The target is the FlgN protein from Derxia.

Target sequence: MTTPIARLLAQSARLVPQLHDVCARAATAKPDELEALALEHAGLTQSLAECIAEVRHAIAPMTLAEALARHALDHPDQARDSRGRDWVDALEDLRRANAIAGRVILQRLHLTQAMLRVVNEARGANDGGGFVDPSGGPFRRAGNGTGYSRAVA

Starting minibinder: MSRRRRRRRRDDEEAEALILALFAIINAILQFLIKNPDEPPEKAIEAVKAVREELEEVIEKRKE

A model of the two together, with the target as the first chain:
């Protein structure tokens, strides 16, 4: 029988590397590949969040922080990964990888749009470049700092 | 510009925006879990599901 924290750690050990892999692949994927990767990313994140919610319910009224600390005392060989990182460290590493992937994807869109904008400017301003959201024109200054500030998450 | 080209471009731009929204929401979920480990992330899970469903719809619409 597996304790709730042992289950959390086991599921995280399975899901977190897959989420890192999706983030890495998404950063370099072609647009049509990126759609499938984004759906996979959302599904893996949903599974991780649901596991955390189940564990929090099972351990209540103990907090997750208290339960993780107790588990580390009881099972020190399970408390840290091969790099010495605990579960919170692993989530923060994943958050950083996710933020980087999002910024790279946004930057790629701006670079591609800047190239298309130059072509479209030569043909006329009415088309506007083609990589804008449905509600607006292209990023008019693609590649300058304006677009990048929007991508910080 | 032909109707097919404008529709494809609009659908591609919508898909790209939804993908960026997913990464932003997932970053917020992870930050929330780190900072608030003792609160349930159910609203954030629902947001991921909603954006994922919208992306699936855009992808399916483009096959027409």
């Amino acid at each position: 029988m597996t304790t709730p924290i042992a289950r959390l750690l086991a599921q995280s050990a399975r899901l977190v590397p897959q989420l890192h892999d999706v983030c890495a692949r998404a950063a370099t994927a072609k647009p049509d590949e990126l759609e499938a990767l984004a759906l996979e990313h959302a599904g893996l994140t949903q599974s991780l969040a649901e596991c955390i919610a189940e564990v929090r319910h099972a351990i209540a009224p103990m907090t997750l922080a208290e339960a993780l600390a107790r588990h580390a005392l009881d099972h020190p060989d399970q408390a840290r990964d091969s790099r010495g990182r605990d579960w919170v460290d692993a989530l923060e590493d994943l958050r950083r990888a996710n933020a980087i992937a999002g910024r790279v994807i946004l930057q790629r869109l701006h670079l591609t749009q800047a190239m298309l904008r130059v072509v479209n400017e030569a043909r006329g301003a009415n088309d506007g470049g083609g990589f804008v959201d449905p509600s607006g024109g292209p990023f008019r200054r693609a590649g300058n700092g304006t677009g990048y500030s929007r991508a910080v998450a | 510009m032909s109707r097919r080209r404008r529709r494809r471009r609009r659908d591609d731009e919508e898909a790209e925006a939804l993908i960026l929204a997913l990464f932003a929401i997932i970053n917020a979920i992870l930050q929330f879990l780190i900072k608030n480990p003792d609160e349930p992330p159910e609203k954030a899970i629902e947001a991921v599901k909603a954006v994922r469903e919208e992306l699936e719809e855009v992808i399916e619409k483009r096959k027409e």

Every structure and outcome here comes from computation rather than experiment.

## Round 1: R10M+E16W

Both changes fall in the binder's first helix, where Arg10 has no lasting contact with FlgN and Glu16 rests against the target's Leu109. The variant ranks far worse than the start, which remains the working design. It cannot be placed reliably on the target. Tryptophan may be too bulky for this spot, but its effect cannot be separated from that of R10M.

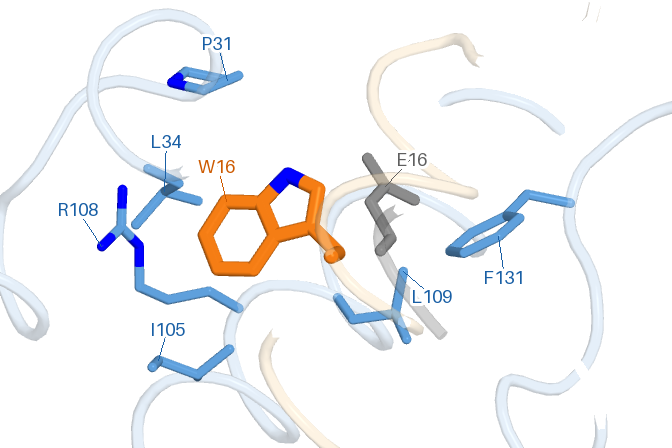
E16W near target Leu34, Ile105 and Leu109, with the old side chain gray, the new one orange and target residues blue. In every panel, a dashed line is a polar contact in that particular model; the text counts only contacts that most of the models share.

## Round 2: R9N+E56D

Binder Arg9 has no regular target partner, while Glu56, in the second helix, lies against target Leu39. This pair underperforms badly in silico. Asp56 only grazes Leu39, the binder shifts, and its loop residue Asp38 loses a hydrogen bond to the backbone of target Leu64. Aspartate, a carbon shorter than glutamate, may lack the reach to cover Leu39.

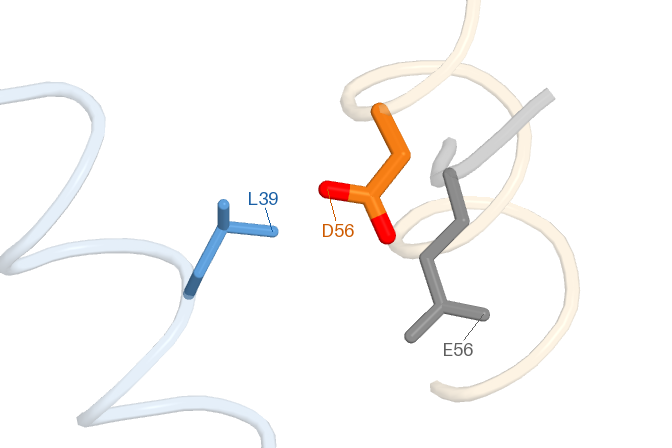
E56D beside target Leu39.

## Round 3: E13S+L30I

In the first helix, Glu13 makes no persistent contact and Leu30 nestles against target Leu94 and Arg95. The result ranks worse. Ile30 keeps both neighbors and adds target Leu91, but binder Asn27 loses its hydrogen bond to Arg95. Isoleucine branches closer to the backbone than leucine, which could disturb the fit around that arginine.

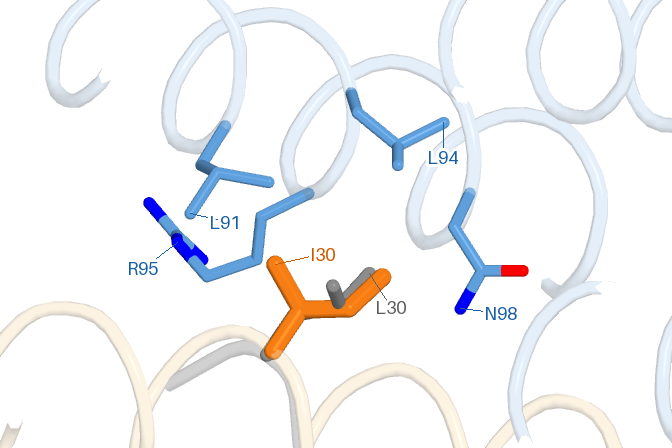
L30I among target Leu91, Leu94 and Arg95.

## Round 4: I19R+N27E

Binder Ile19 fits against target Leu34, Glu35 and Ala38, and binder Asn27 hydrogen-bonds to target Arg95. With both positions charged, the design ranks far worse, and no dependable binding arrangement emerges. Although each new charge has a potential partner nearby, putting arginine on a largely nonpolar patch may cost more than charge pairing returns.

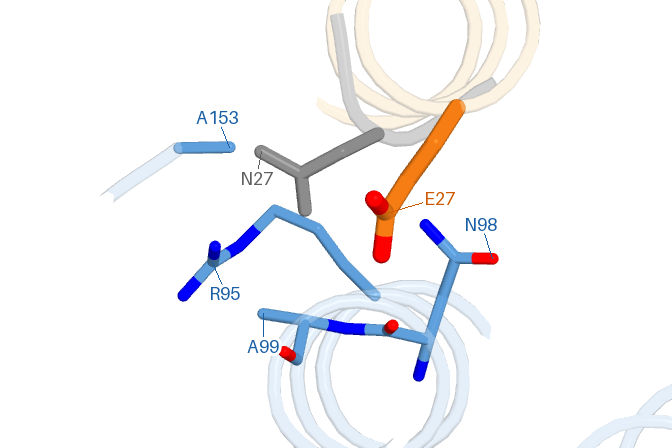
N27E with target Arg95, Asn98 and Ala99.

## Round 5: R9I+N27D

Binder Asn27, the hydrogen-bond partner of target Arg95, now becomes aspartate, alongside a change at the noncontacting Arg9. The combination underperforms in silico. Asp27 does form a salt bridge with Arg95, and binder Gln31 gains a hydrogen bond to it, so the contacts do not explain the decline. One possibility is the cost of stripping water from a charged group.

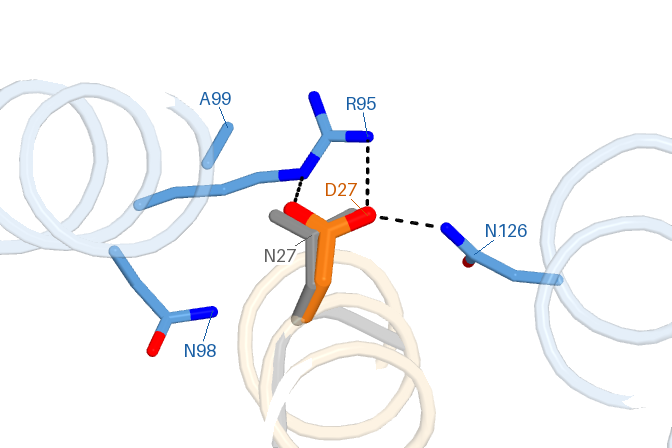
N27D near target Arg95, Asn98 and Asn126.

## Round 6: E13D+L18A

Neither Glu13 nor Leu18, both in the binder's first helix, touches FlgN consistently. Shortening them leaves the design ranking far worse. The replacements make no steady contact either, so the interface offers no explanation. Aspartate is a poor helix former and alanine removes hydrophobic bulk, so the binder's own fold may suffer.

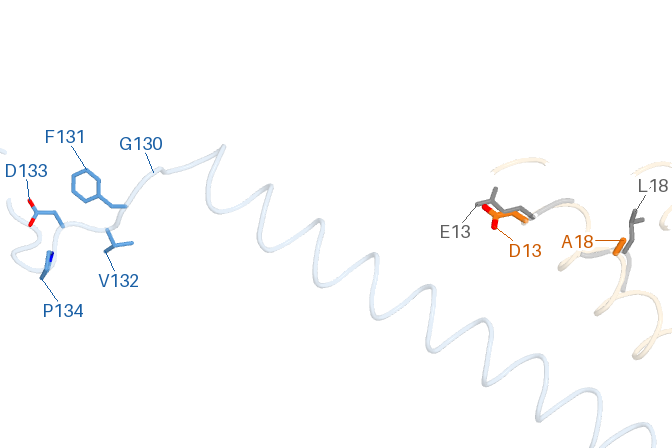
E13D+L18A with the target stretch from Gly130 to Pro134.

## Round 7: L20I+I29V

Binder Leu20 sits on a hydrophobic patch formed by target Ile105, Leu106 and Leu109. Farther along the first helix, Ile29 just brushes target Thr45. The variant ranks better and becomes the working design, carrying both changes forward.

Ile20 holds the same patch and also meets target Leu111 and Val119, while Val29 contacts target Phe131. In the binder's second helix, Pro41 picks up target Ala53 and Ile45 picks up target Glu50. Reshaping the side chains while keeping them nonpolar probably lets the helices settle more snugly, though neither change can take sole credit.

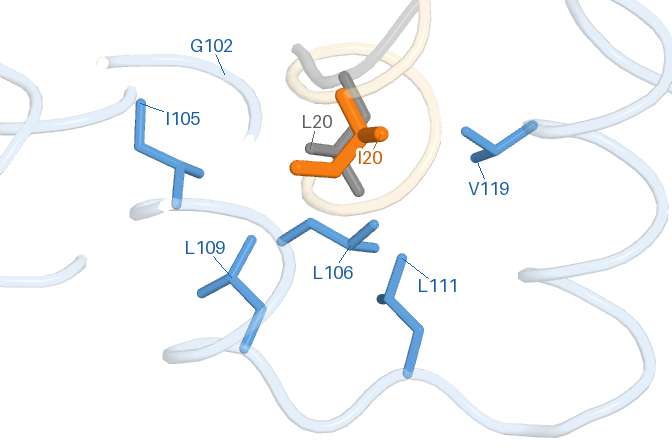
L20I with target Ile105, Leu106, Leu109, Leu111 and Val119.

## Round 8: I19Y+N36R

Binder Ile19 contacts target Leu34, Glu35 and Ala38, whereas Asn36, in the binder's loop, has no stable partner. In silico, the pair heavily underperforms the working design. The modelled binder finds no trustworthy position, leaving no new contacts to inspect. A site that accommodates isoleucine may be too tight for tyrosine's ring.

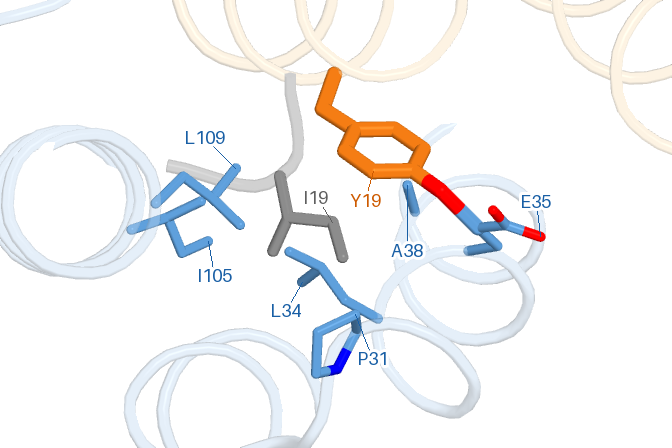
I19Y beside target Leu34, Glu35 and Ala38.

## Round 9: L33Q+I34L

Near the end of the first helix, Leu33 leans on target Ile52, and Ile34 on target Leu91, Glu92 and Arg95. This version ranks far worse. Gln33 retains Ile52 and hydrogen-bonds to target Arg56, but Leu34 lets go of Arg95. The binder also moves, and its Asp38 loses a backbone hydrogen bond to Arg56. Those losses plausibly outweigh the new bond.

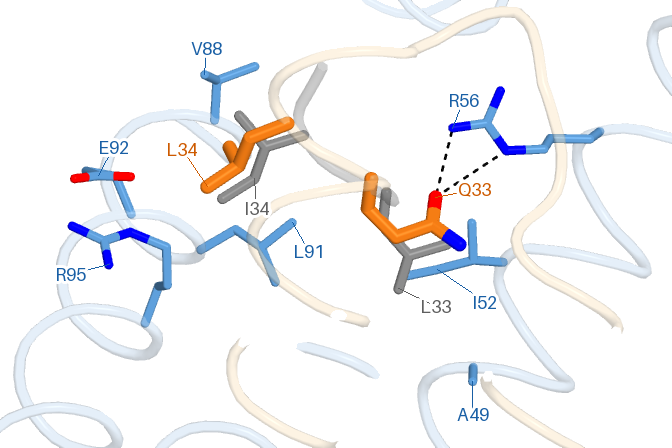
L33Q+I34L with target Ile52, Arg56, Leu91, Glu92 and Arg95.

## Round 10: K49T+L55F

On the second helix, Lys49 lies along target Gln46 and Leu55 meets target Leu39. Together the changes rank worse. Phe55 spreads across target Glu35, Ala38 and Leu39, but Thr49 hardly reaches Gln46. The broader aromatic contact may not make up for a short threonine that is also less comfortable in a helix.

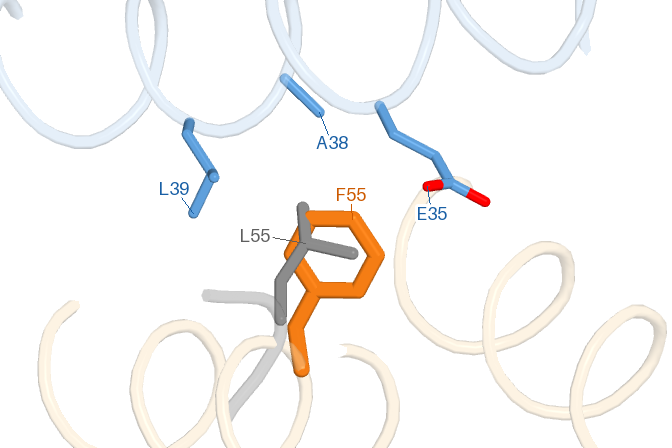
L55F near target Glu35, Ala38 and Leu39.

## Round 11: K49M+I59V

Binder Lys49, next to target Gln46, changes along with Ile59, which touches target Glu35. The design underperforms by a wide margin in silico. Met49 and Val59 keep those same partners, although the binder repositions, so the contacts say little about the cause. Losing lysine's charge at a polar site could contribute.

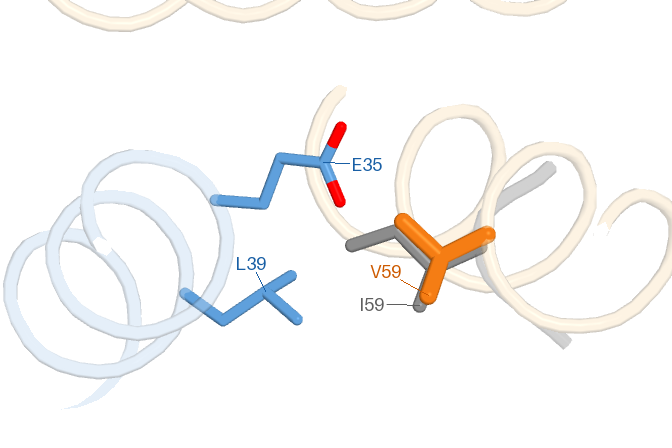
I59V with target Glu35 and Leu39.

## Round 12: L30V+F32L

Two first-helix residues shrink: Leu30, which presses against target Leu94 and Arg95, and Phe32, which skims target Phe131. The resulting binder ranks far worse.

Val30 keeps only Arg95, and Leu32 has no lasting contact. As the binder shifts, its Phe23 and Ile26 gain target Ala38 and Ala42, respectively, but its Asn27 loses the bond to Arg95 and the second-helix contacts from round 7 disappear. Both isoleucine and valine at position 30 now coincide with losing that bond, suggesting that branching next to the backbone fits poorly here.

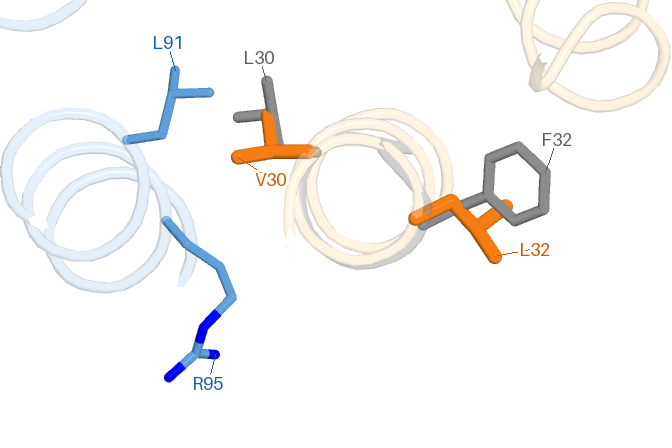
L30V+F32L with target Leu91 and Arg95.

## Round 13: F23Q+I34R

Midway along the first helix, Phe23 tucks against target His41, Ala101, Gly102 and Ile105, with a backbone hydrogen bond to target Asn98. Binder Ile34 meets target Leu91, Glu92 and Arg95. The variant underperforms severely in silico, with no convincing placement on FlgN. Small alanine and glycine residues leave room for a ring, and glutamine probably fills that space poorly. A charge beside Leu91 may add to the damage.

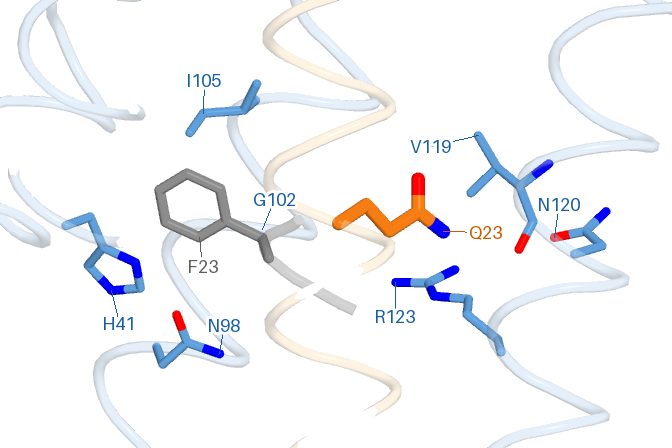
F23Q among target His41, Asn98, Gly102 and Ile105.

## Round 14: I26L+L33Q

In the working design, Ile26 contacts target His41, Thr45 and Asn98, and Leu33 rests on target Ile52. The pair outperforms that design in silico, so both changes are kept.

Leu26 preserves those contacts and reaches target Leu19, while Gln33 trades Ile52 for a hydrogen bond to target Arg56. The binder resettles, bringing its Leu30 against target Leu91 and its Val48 against target Thr45 and Gln46. Leucine's branch, farther from the backbone, may reach deeper between the target's helices. L33Q also appears in the far worse design of round 9, so the accompanying change seems to matter.

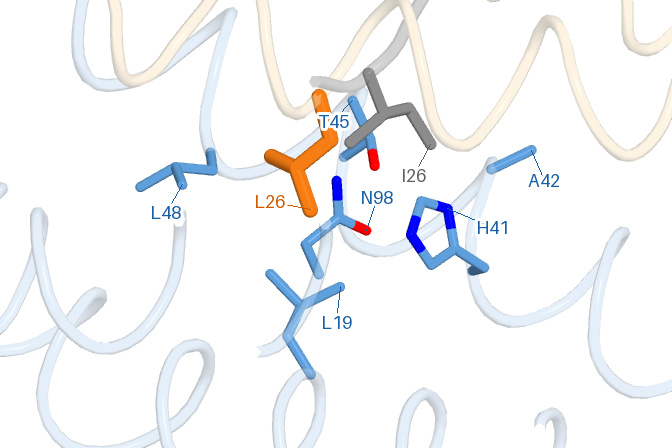
I26L with target Leu19, His41, Thr45 and Asn98.

## Round 15: F23S+K63R

Binder Phe23 still occupies the site lined by target His41, Ala101, Gly102 and Ile105, while Lys63, near the binder's end, has no regular contact. Against the new working design, this ranks far worse.

Ser23 hydrogen-bonds to both the side chain and backbone of target Asn98, but the ring's packing is gone. The binder slides, gaining some contacts while its Ile19, Val48 and Glu56 lose target Glu35, Thr45 and Leu39, respectively. Extra hydrogen bonds apparently cannot replace a well-filled hollow.

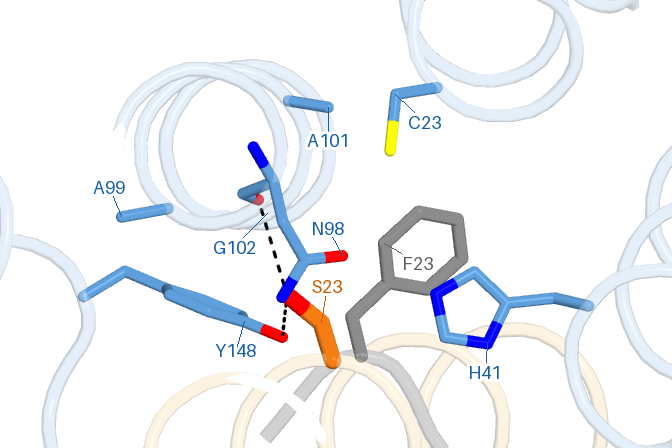
F23S near target His41, Asn98, Ala101 and Gly102.

## Round 16: I19Y+R52K

Tyrosine again replaces binder Ile19 against target Leu34, Glu35 and Ala38, this time with a change at binder Arg52, which lies over target Ala42. The design underperforms sharply in silico, and its position on FlgN is unresolved. Every variant with a larger, more polar residue at 19 fares this way, which points to a preference for compact hydrophobic shape, although none changes that position alone.

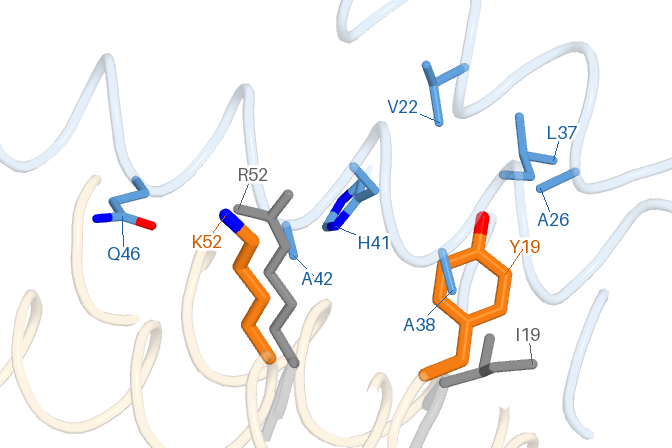
I19Y+R52K with target Ala38, His41, Ala42 and Gln46.

## Round 17: F32L+K63R

In the current working design, neither Phe32 nor Lys63 holds a steady target contact. The variant ranks about the same and is not adopted. Both replacements stay unengaged, and binder Glu42 loses a hydrogen bond to target His57 at little apparent cost. This tolerance suggests that L30V and F23S drive the declines in rounds 12 and 15, though round 12 starts from a different design.

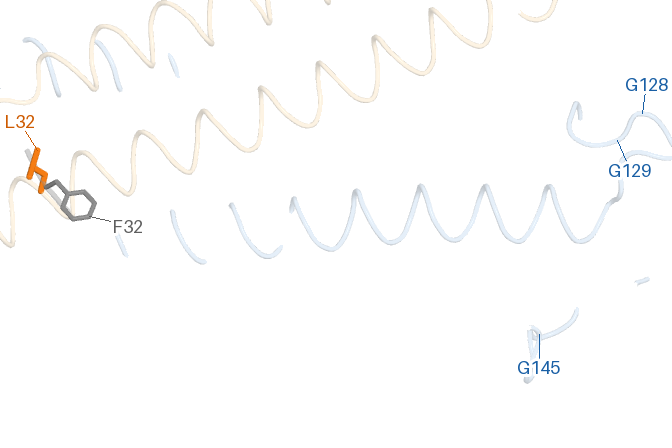
F32L with target Gly128, Gly129 and Gly145.

## Round 18: K35G+P37I

Binder Lys35 ends the first helix without a target partner. In the loop, Pro37 touches target Thr63 and hydrogen-bonds through its backbone to target Arg56. The ranking is essentially unchanged, and the working design stays as it is. Ile37 reproduces both interactions, while Gly35 makes glancing contact with Thr63. A bond made through the backbone probably leaves some freedom in the choice of side chain.

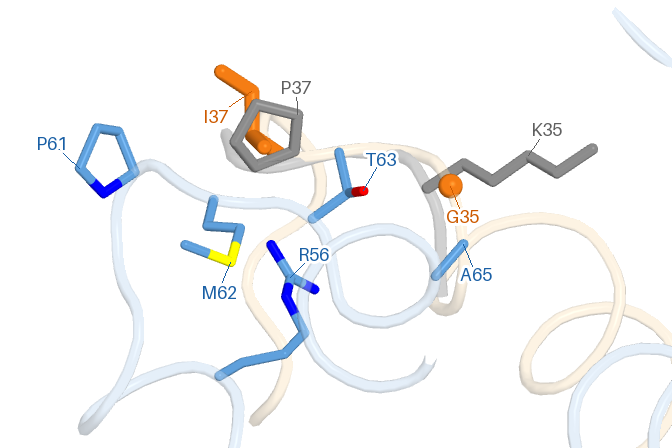
K35G+P37I near target Arg56, Thr63 and Ala65.

## Round 19: K49M+R62K

In the second helix, Lys49 contacts target Gln46 and Arg62 forms a salt bridge with target Glu35. These changes rank far worse and yield no reliable complex. Lysine keeps the positive charge at 62 but may miss arginine's reach and bonding geometry. Every variant that replaces Lys49 also underperforms, so either change could be responsible.

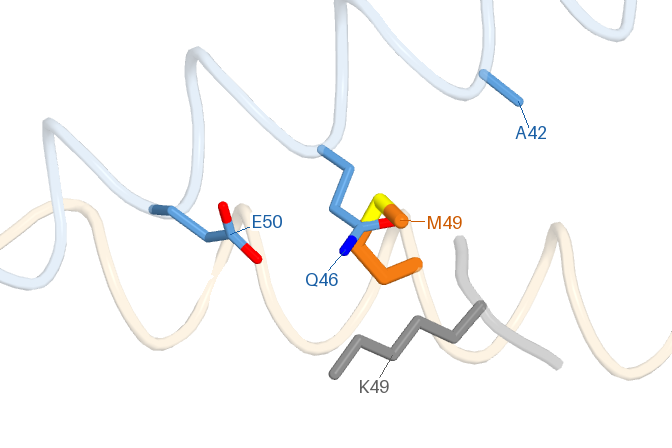
K49M with target Ala42, Gln46 and Glu50.

## The final design

The best design overall comes from round 14 and carries L20I+I26L+I29V+L33Q. It ranks better than the start, and its interface is predicted with confidence.

Final sequence: MSRRRRRRRRDDEEAEALIIALFAILNAVLQFQIKNPDEPPEKAIEAVKAVREELEEVIEKRKE

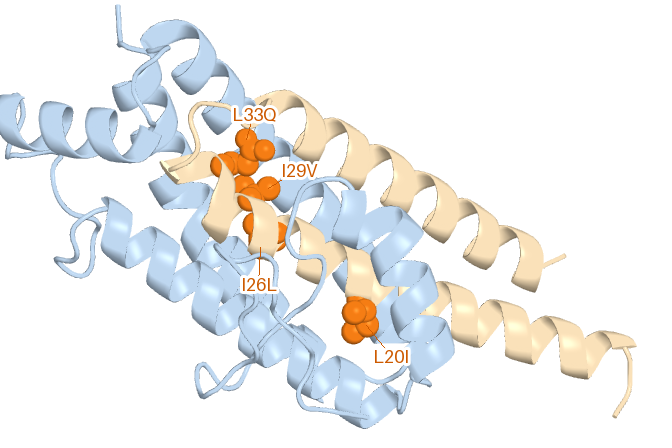
The final complex, with the target pale blue, the binder pale orange and side chains that differ from the start as orange spheres.

## What FlgN wants from a binder

The predictions favor a carefully shaped hydrophobic stripe along the binder's first helix. Ile19 covers target Leu34 and Ala38, Ile20 meets target Ile105 and Leu106, and the ring of Phe23 fills the space by target Ala101 and Gly102. Leu26 reaches target Leu19, while Leu30 and Ile34 gather around target Leu91. Because the changes come in pairs, preferences at single positions remain inferences.

Polar groups border this stripe in the favored model. Binder Asn27 hydrogen-bonds to target Arg95, and Gln33 joins the loop backbone in holding target Arg56. The second helix lays Ile45, Val48 and Leu55 against target Ala49, Ala42 and Leu39, respectively. It also keeps long charged side chains: Lys49 by target Gln46, Glu56 over target Leu39, and Arg62 paired with target Glu35.

The predictions disfavor bulky or charged residues at binder position 19, polar replacements at 23, acids at 27, and isoleucine or valine at 30. Positions 32, 35, 37 and 63 look more forgiving, although round 6 shows that residues without target contacts can still matter. For predicted binding, preserving the nonpolar fit appears to count for more than adding a hydrogen bond or salt bridge.